# Reading a Photolyase-Like Surface, One Substitution at a Time

A tryptophan stands on a surface helix of this target, with an arginine beside it and a leucine one turn further on. Few side chains are as large, flat and ready to be covered as tryptophan, so it is a natural place to start reading the site. Next to that helix lies a strand that a binder can pair with, followed by a patch of mixed charge.

The target is the photolyase/cryptochrome alpha/beta domain-containing protein from a eukaryote, or one domain of it. Photolyases repair light-damaged DNA, and cryptochromes are their light-sensing relatives. The binder is a 94-residue miniprotein.

Target: MVVNSIHWFRKGLRLHDNPALQEALNGADTVRCVYILDPWFAGSANVGVNRWRFLLESLEDLDTSLRKLNSRLFVIRGQPADVFPRLFKEWNITRLTFEYDSEPYGKERDGAIVKMAQEFGVETRVKNSHTLYNLDRIIELNNNSPR

Starting design: MEIDFEFRSKEEAKEFKKILKKVKKKLDNDVEDLSEEDKKLIRKQVDEIEKKISSEIKVSESSGGSFITYLSVDFGNMSDELLAKFLKLIEAAQ

This is the structural model for those sequences.
Amino acid sequence: MVVNSIHWFRKGLRLHDNPALQEALNGADTVRCVYILDPWFAGSANVGVNRWRFLLESLEDLDTSLRKLNSRLFVIRGQPADVFPRLFKEWNITRLTFEYDSEPYGKERDGAIVKMAQEFGVETRVKNSHTLYNLDRIIELNNNSPR
Amino acid sequence: MEIDFEFRSKEEAKEFKKILKKVKKKLDNDVEDLSEEDKKLIRKQVDEIEKKISSEIKVSESSGGSFITYLSVDFGNMSDELLAKFLKLIEAAQ
């Protein structure tokens, strides 16, 4: 009956208008927020210092906002497939939430993480960032009917 | 900012130490947009990370072989711009 959530931040680095974050909070006893710096994508020749600085500034702003709510952002450098098994065990996680990512690589990565979460008995909830548009209802159906 | 560095094995952590050594060597050269003060901060950070990795390996070997798979590093002494440059140097040395 204890609900320990991870909210996995990727592109939607905000606390407002965030349906996936609301799912992390819903009925939860604990919620921890995580951002993952994947070293293989950080190694792209096209990633410049300005793009890195913008990301780090965004993460710092998000962490500051979370600390005002007596929480924090856990910034972890590693591959999601290695990070999440450790966190699931160490934090006794029962729920993982994240915003839907329609990009091909993101879909493949997220599918693998959902499958792994099931193996650990961790419920996943995946939500679209723009419920007011409602044109991406397919994303919400995928969250309720994994395909 | 505090960043946790995840390693899958002792071997991966040792490889990261080699990467940090390459970063230190690169700082001996003309590195664009880094002041001597910036280079000193990066060198200090590299030394601290290398020391933490070496300590965790020794603890693992002493305690029967369990290896800690991550290290928490506090970058509060760096601006976001300097940290971005540091992370970029790490990427380039991989």

The structures and binding effects below are all computed, best taken as a prediction model's reasonable guesses rather than anything measured.

In the starting model, the binder's first strand (residues 2 to 6) runs beside the target strand holding Val75, Ile76 and Arg77. The binder's third helix, from about residue 80 to 91, covers the target helix with Trp52, Arg53 and Leu56. Each design below changes the incumbent, the best design so far.

## Trp52 and the neighboring strand

The first design puts alanine in place of Glu12 and aspartate in place of Leu87. It is predicted to bind far more weakly, so the incumbent stays. Leu87, on the binder's third helix, packs against the target's Trp52 and Leu56, while Glu12 makes only marginal contact with Trp40. The model finds no reliable placement for the altered binder. A likely reason is that aspartate brings a charge to a greasy contact.

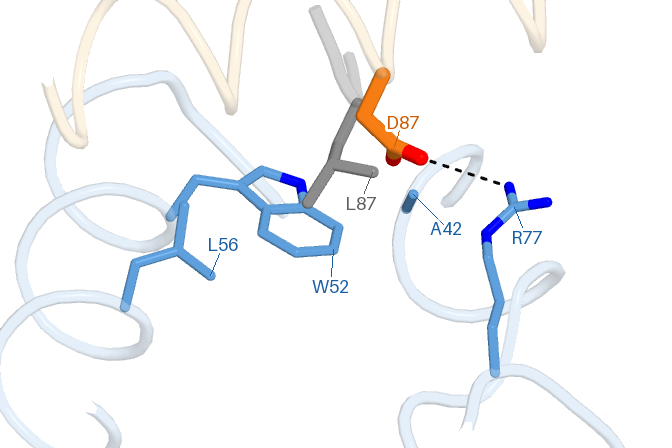
Aspartate (orange) in place of Leu87 (gray), near the target's Ala42, Trp52, Leu56 and Arg77 (blue). These views use one predicted model apiece and draw its polar contacts as dashes; the text goes by what most predictions agree on, which may be fewer bonds.

Next come proline in place of Met1 and glycine in place of Asp4. Predicted affinity decreases sharply, and neither substitution is kept. Met1 packs on the target's Leu56, Leu59 and Glu60. Asp4 sits in the binder's first strand, sharing backbone hydrogen bonds with Val75 and Arg77 and resting on Ile76. The new contacts can't be read with any confidence, though glycine has no side chain to offer Ile76, which may contribute.

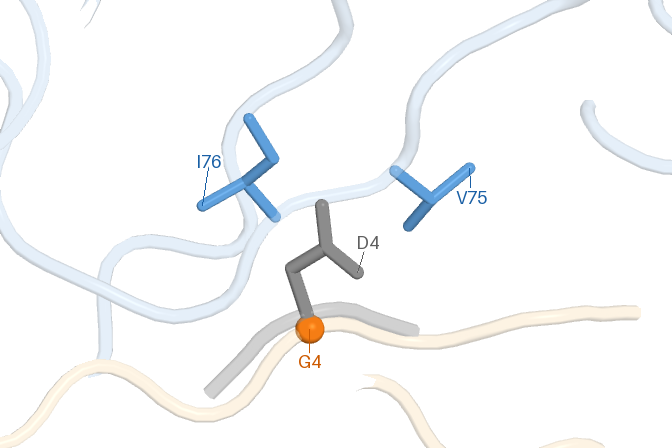
Glycine in place of Asp4, near the target's Val75 and Ile76.

Another design pairs threonine in place of Asp4 with glutamate in place of Phe67. It is predicted to bind more tightly, and both substitutions carry forward. Thr4 keeps the backbone hydrogen bonds to Val75 and Arg77 and the packing on Ile76. Position 67, in a loop, has no steady contact with the target before or after. The contacts therefore don't explain the gain, nor show which substitution brings it.

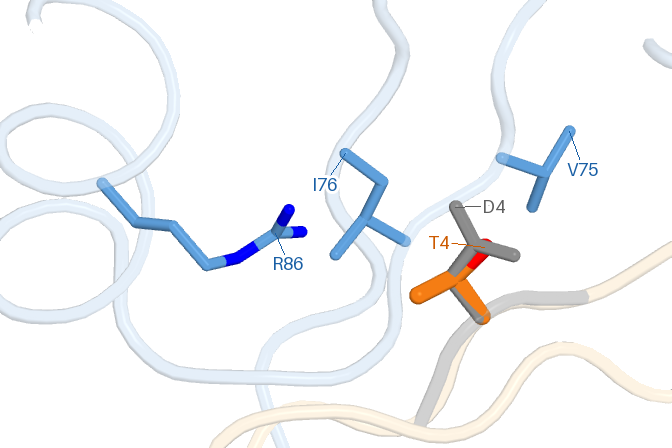
Threonine in place of Asp4, near the target's Val75, Ile76 and Arg86.

## Along the third helix

Four substitutions arrive together: valine for Thr4, glutamate for Asp80, valine for Ala84 and arginine for Glu91. The combination is predicted to diminish binding severely, and the incumbent is unchanged. In that incumbent, Asp80 packs on Leu56 and Glu57 but lies close to the like charges of Glu57 and Glu60. Ala84 packs on Trp52 and Arg53, and Glu91 hydrogen-bonds to Trp52. No dependable pose emerges for the new version. Glu80 would keep the unfavorable negative charge, but the contacts can't divide the blame among four changes.

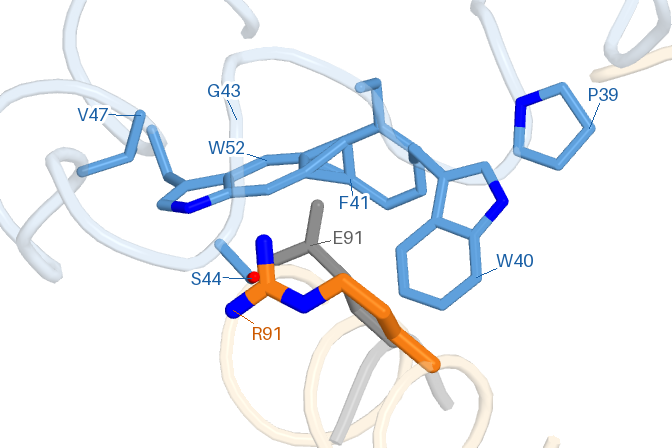
Arginine in place of Glu91, near the target's Pro39, Phe41, Val47 and Trp52.

Isoleucine in place of Asp80 and glutamine in place of Glu91 leave predicted affinity about where it was, so the incumbent is retained. Ile80 still packs on the target's Leu56, adds Arg53, and no longer sets a negative charge near Glu57 and Glu60. Gln91 loses the hydrogen bond and packing at Trp52, grazing Pro39, Phe41 and Ser44 instead. Perhaps the relief at one position offsets the loss at the other.

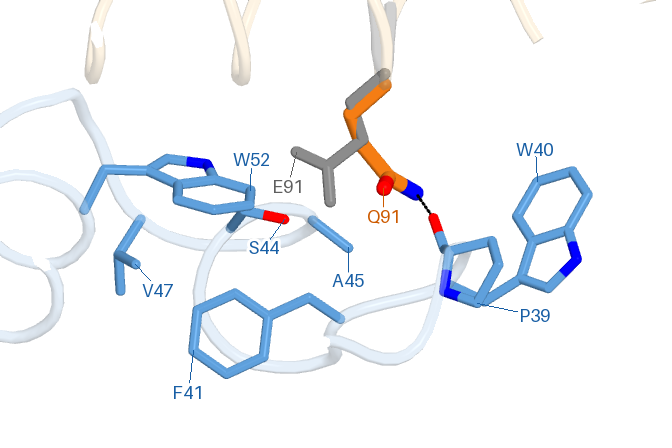
Glutamine in place of Glu91, near the target's Pro39, Phe41, Ser44 and Trp52.

The next design has valine for Ile3, lysine for Glu6, glutamine for Glu91 and tyrosine for Gln94. It is predicted to bind far more weakly and is set aside. Ile3 packs on the target's Leu37, and Gln94 hydrogen-bonds to Arg77. Glu6, in the first strand, forms a salt bridge with Arg86, packs on Val83 and Arg86, and shares backbone hydrogen bonds with Arg77. The new pose is too uncertain to interpret, but lysine would put a positive charge where Glu6 had paired with an arginine, a plausible part of the trouble.

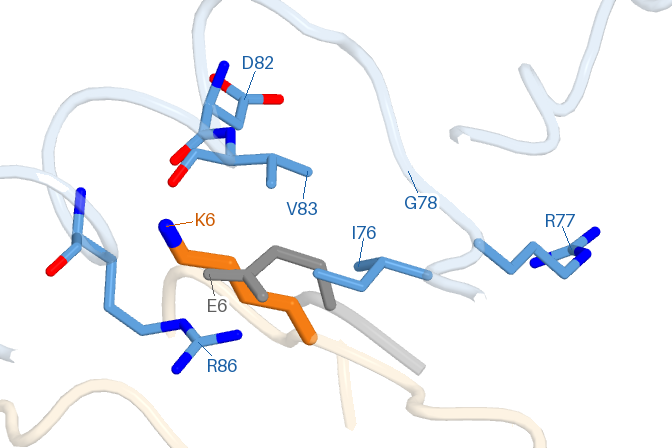
Lysine in place of Glu6, laid onto the earlier design's pose, near the target's Arg77, Asp82, Val83 and Arg86.

With proline in place of Tyr70 and methionine in place of Glu91, predicted affinity decreases, plainly but not drastically. The incumbent holds. Pro70, in a binder loop, still packs on the target's Arg86, as Tyr70 did. Met91 packs on Ala42 but gives up the hydrogen bond and packing at Trp52. That lost contact is a reasonable suspect, though the two substitutions were not separated.

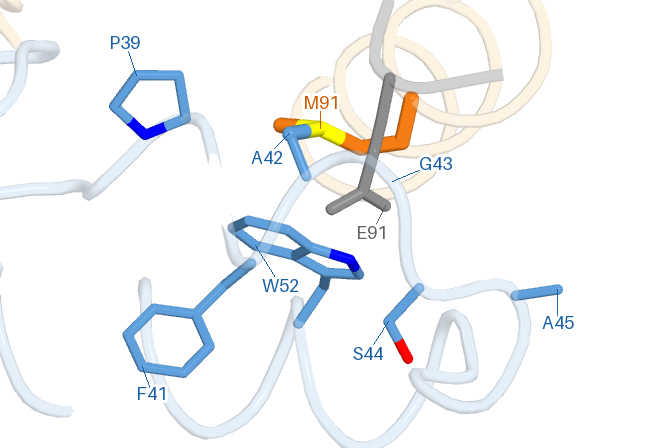
Methionine in place of Glu91, near the target's Ala42, Ser44 and Trp52.

Now leucine replaces Phe16 and serine replaces Ala84. This pair is predicted to diminish binding severely, and neither goes forward. Phe16, on the binder's first helix, only brushes Arg77, and Leu16 has no steady contact. Ser84 still packs on Trp52 and Arg53. The visible losses lie elsewhere: Glu6 no longer packs on Arg86, and the hydrogen bonds from Glu91 to Trp52 and from Gln94 to Arg77 disappear. The contacts at the changed positions don't explain so large a drop.

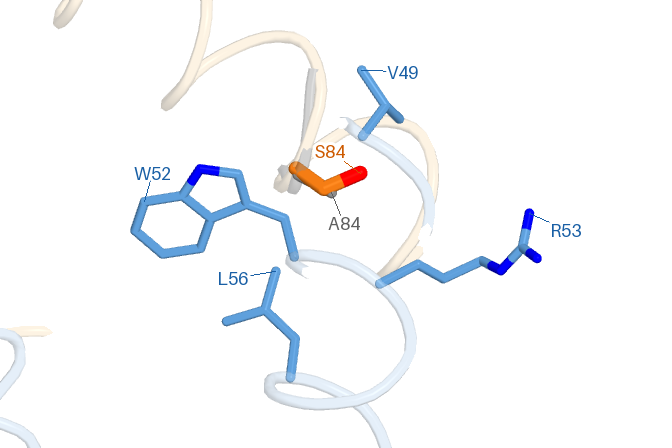
Serine in place of Ala84, near the target's Val49, Trp52, Arg53 and Leu56.

A further design combines phenylalanine for Met1, tyrosine for Phe16, lysine for Leu83 and arginine for Glu91. Predicted affinity decreases sharply, leaving the incumbent in place. Leu83 packs on the target's Leu56, beside the area Met1 covers. With no trustworthy pose, the new contacts are unknown. Lysine's charge is a poor match for Leu56, which may be one cause among several.

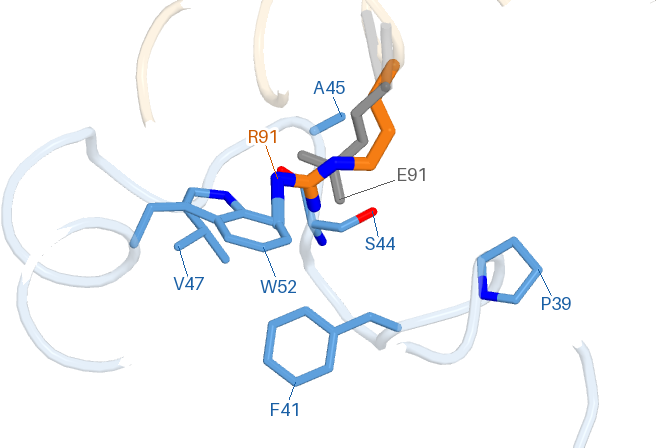
Arginine in place of Glu91, near the target's Pro39, Phe41, Val47 and Trp52.

## The Arg86 corner and its surroundings

Lysine in place of Glu2 and arginine in place of Tyr70 are tested together. The design is predicted to bind far more weakly, and the incumbent stands. Glu2 makes a salt bridge with the target's Arg72, and Tyr70 packs on Arg86. The model can't settle on an arrangement for the variant. Both substitutions add positive charge next to a target arginine, so repulsion is a likely contributor.

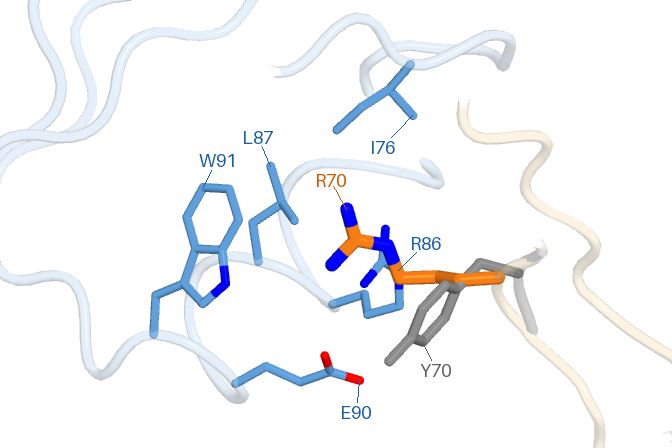
Arginine in place of Tyr70, laid onto the earlier design's pose, near the target's Ile76, Arg86, Leu87 and Trp91.

Phenylalanine for Met1, isoleucine for Glu6, threonine for Ala84 and isoleucine for Gln94 make up the next design. It is predicted to diminish binding by a wide margin, and nothing is carried forward. The changes touch four places at once: the Leu56 and Leu59 area, the Arg86 corner, the Trp52 helix and the hydrogen bond to Arg77. Without a dependable pose, the contacts don't say which matters most.

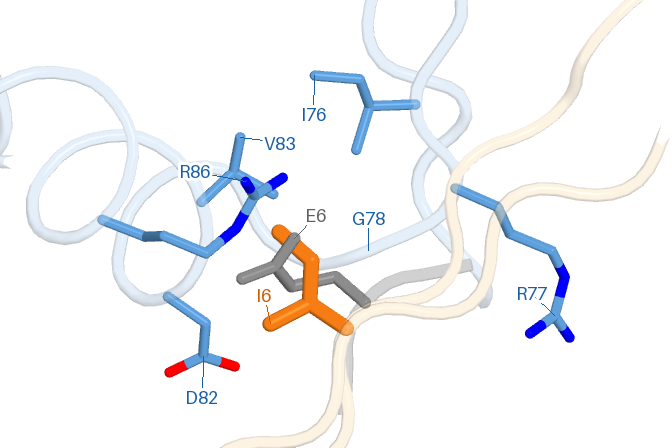
Isoleucine in place of Glu6, laid onto the earlier design's pose, near the target's Ile76, Val83 and Arg86.

Aspartate for Phe5, valine for Asp80, arginine for Ala84 and tryptophan for Lys88 follow. Predicted affinity decreases greatly, so the incumbent remains. Phe5 packs on the target's Arg77. Lys88 hydrogen-bonds to the backbone of Ala45 and Val47 and packs on Val47, Val49 and Trp52. The variant's own contacts are unresolved. Arg84 would bring a positive charge close to the target's Arg53, a possible penalty, but four changes are mixed here.

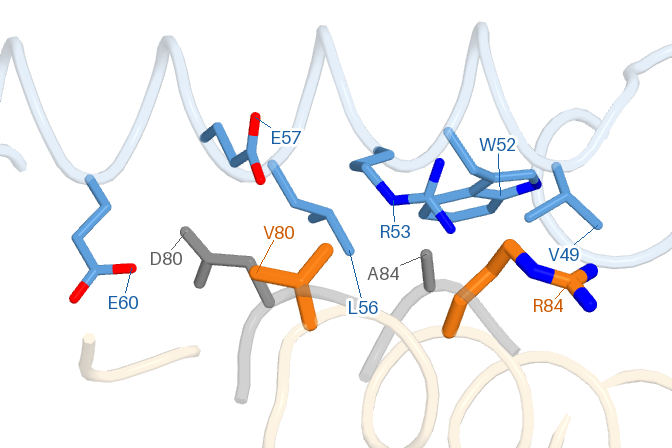
Valine in place of Asp80 and arginine in place of Ala84, near the target's Trp52, Arg53, Leu56 and Glu57.

The following design has phenylalanine for Glu6, proline for Tyr70, isoleucine for Asp80 and methionine for Leu87. It is predicted to bind more tightly, and all four substitutions join the incumbent. Phe6 gives up the salt bridge with Arg86 but packs on Ile76, Val83 and Arg86 and keeps its backbone hydrogen bond with Arg77. Pro70 still packs on Arg86, Ile80 on Leu56, and Met87 on Trp52. Elsewhere, Glu67 gains a salt bridge with Arg86, Phe16 packs on Arg77, and the backbone of Ile68 hydrogen-bonds to Arg86. More nonpolar surface against Ile76 and Val83 may help, but the gain belongs to the set.

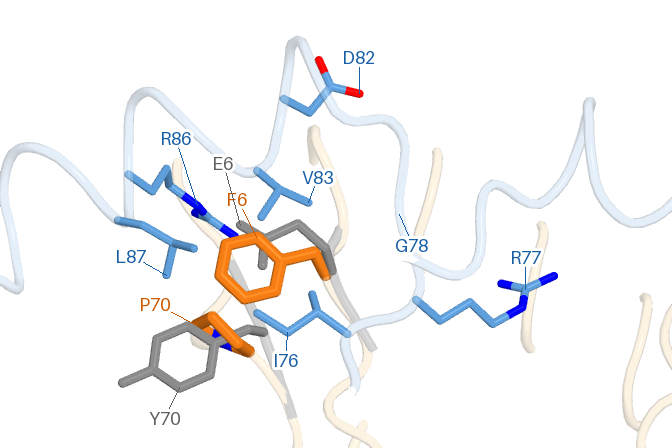
Phenylalanine in place of Glu6 and proline in place of Tyr70, near the target's Ile76, Arg77, Val83 and Arg86.

## The helix end, Arg53 and the first loop

Alanine replaces Val46 and phenylalanine replaces Lys88. Predicted affinity barely moves, and the incumbent is kept. Position 46 has no steady contact either way. Phe88 packs on the target's Gly48, Val49 and Trp52, as Lys88 did, and adds Val47. Meanwhile, Glu91 trades its hydrogen bond with Trp52 for a salt bridge with Arg77, and Gln94 loses its hydrogen bond to Arg77. These gains and losses may roughly cancel.

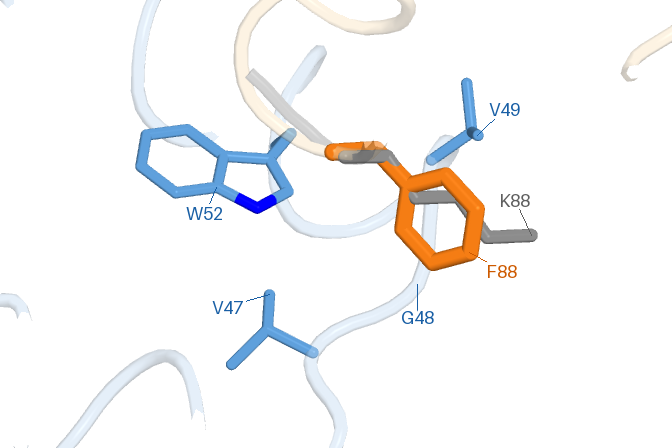
Phenylalanine in place of Lys88, near the target's Val47, Gly48, Val49 and Trp52.

Glutamine for Glu2, tyrosine for Phe7, leucine for Arg8 and lysine for Ala84 come as a group. The design is predicted to bind far more weakly, and the incumbent is untouched. Phe7 offers a backbone hydrogen bond to the target's Arg86, while Arg8 packs on Asp82. The model gives no firm picture of the replacements. Neutral Gln2 can't keep the salt bridge that Glu2 makes with Arg72, which may account for part of the drop.

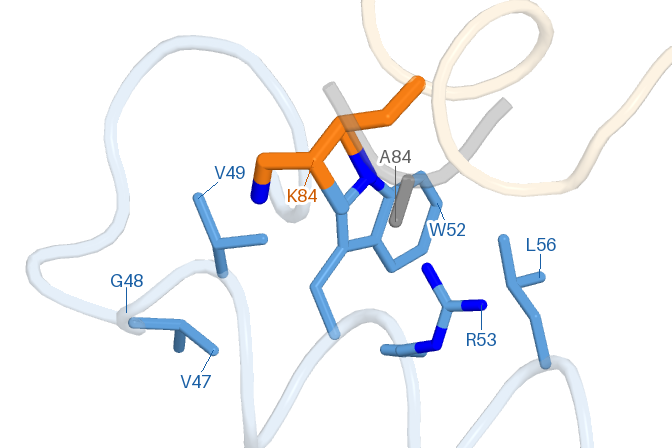
Lysine in place of Ala84, near the target's Val49, Trp52, Arg53 and Leu56.

Asparagine in place of Asp28 and aspartate in place of Glu81 produce almost no predicted change, and the incumbent persists. Position 28 is away from any steady target contact. On the third helix, Glu81 packs on Arg53 and forms a salt bridge with it. Asp81 keeps the salt bridge but not the packing, which suggests that the negative charge is the more important feature.

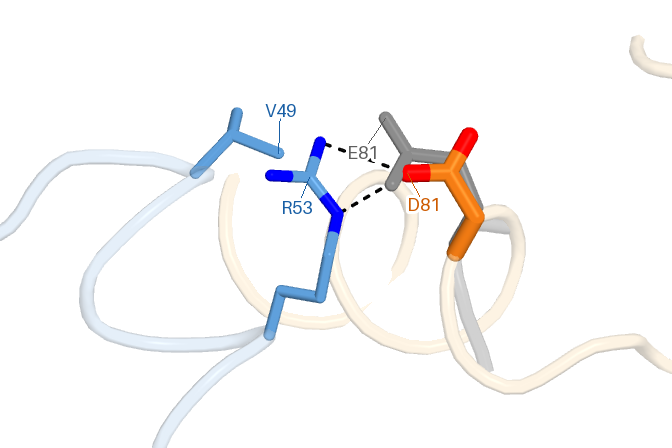
Aspartate in place of Glu81, near the target's Val49 and Arg53.

Methionine for Phe7 and phenylalanine for Glu91 are also predicted to bind about as well as the incumbent, which therefore stays. Met7 loses the backbone hydrogen bond to the target's Arg86. Phe91 gives up Glu91's hydrogen bond to Trp52 but packs on Leu37, Pro39, Ser44 and Trp52. Phe6 also shifts, gaining Asp82 and losing Ile76. New nonpolar packing may compensate for the lost hydrogen bonds.

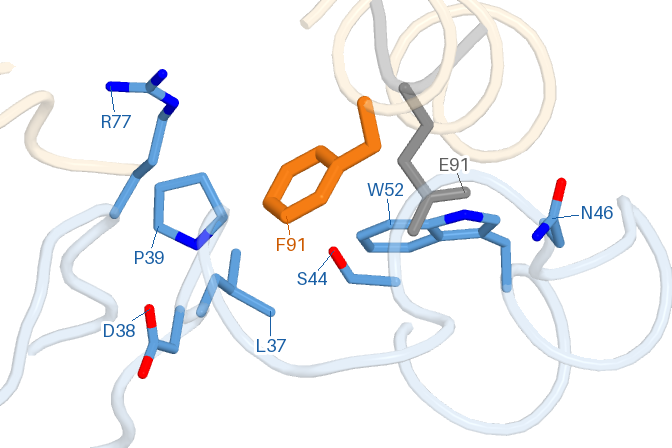
Phenylalanine in place of Glu91, near the target's Leu37, Pro39, Ser44 and Trp52.

## The assembled interface

The best design overall carries Thr4, Phe6, Glu67, Pro70, Ile80 and Met87. It is predicted to bind far more tightly than the starting design.

Final design: MEITFFFRSKEEAKEFKKILKKVKKKLDNDVEDLSEEDKKLIRKQVDEIEKKISSEIKVSESSGGSEITPLSVDFGNMSIELLAKFMKLIEAAQ

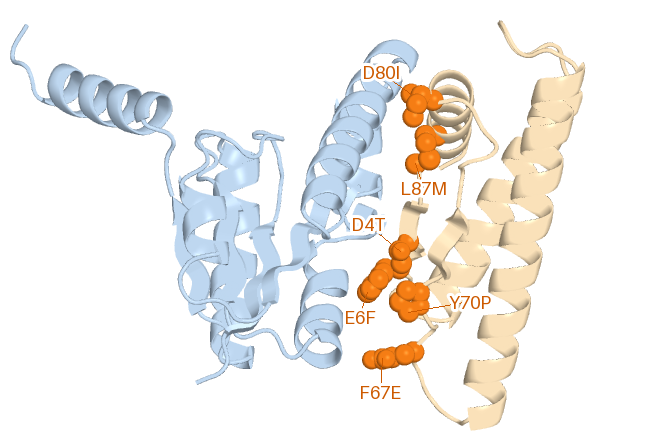
The whole final complex, with the target in pale blue, the binder in pale orange and the side chains that differ from the start as orange spheres.

## What this target wants from a binder

The predictions favor a third helix that covers Trp52 and Leu56 with nonpolar side chains. Leucine at 83, and leucine or methionine at 87, fit that pattern; the designs with a charged residue at either position fare badly, though always alongside other changes. Position 80 accepts isoleucine, which avoids negative charge near Glu57 and Glu60. Alanine at 84 looks best left alone: valine, serine, threonine, arginine and lysine all appear in much weaker designs, none tested by itself. An acid at 81 suits Arg53.

Along the first strand, the backbone pairing with Val75 and Arg77 is worth preserving, and threonine at 4 is compatible with it. Position 6 favors phenylalanine over glutamate in the winning combination. Lysine and isoleucine there belong to much weaker sets, so being nonpolar may not be enough. An acid at 2 matches Arg72, and an acid at 67 can pair with Arg86.

Extra positive charge near Arg53, Arg72 or Arg86 is best avoided. Proline at 70 is less clear, appearing in one weaker and one stronger design. At 91, glutamate remains the safest choice for reaching Trp52; glutamine and phenylalanine each appear in a design that holds level, while both designs with arginine fall far behind. Because most substitutions were tested in groups, these are preferences to test one at a time, not settled rules.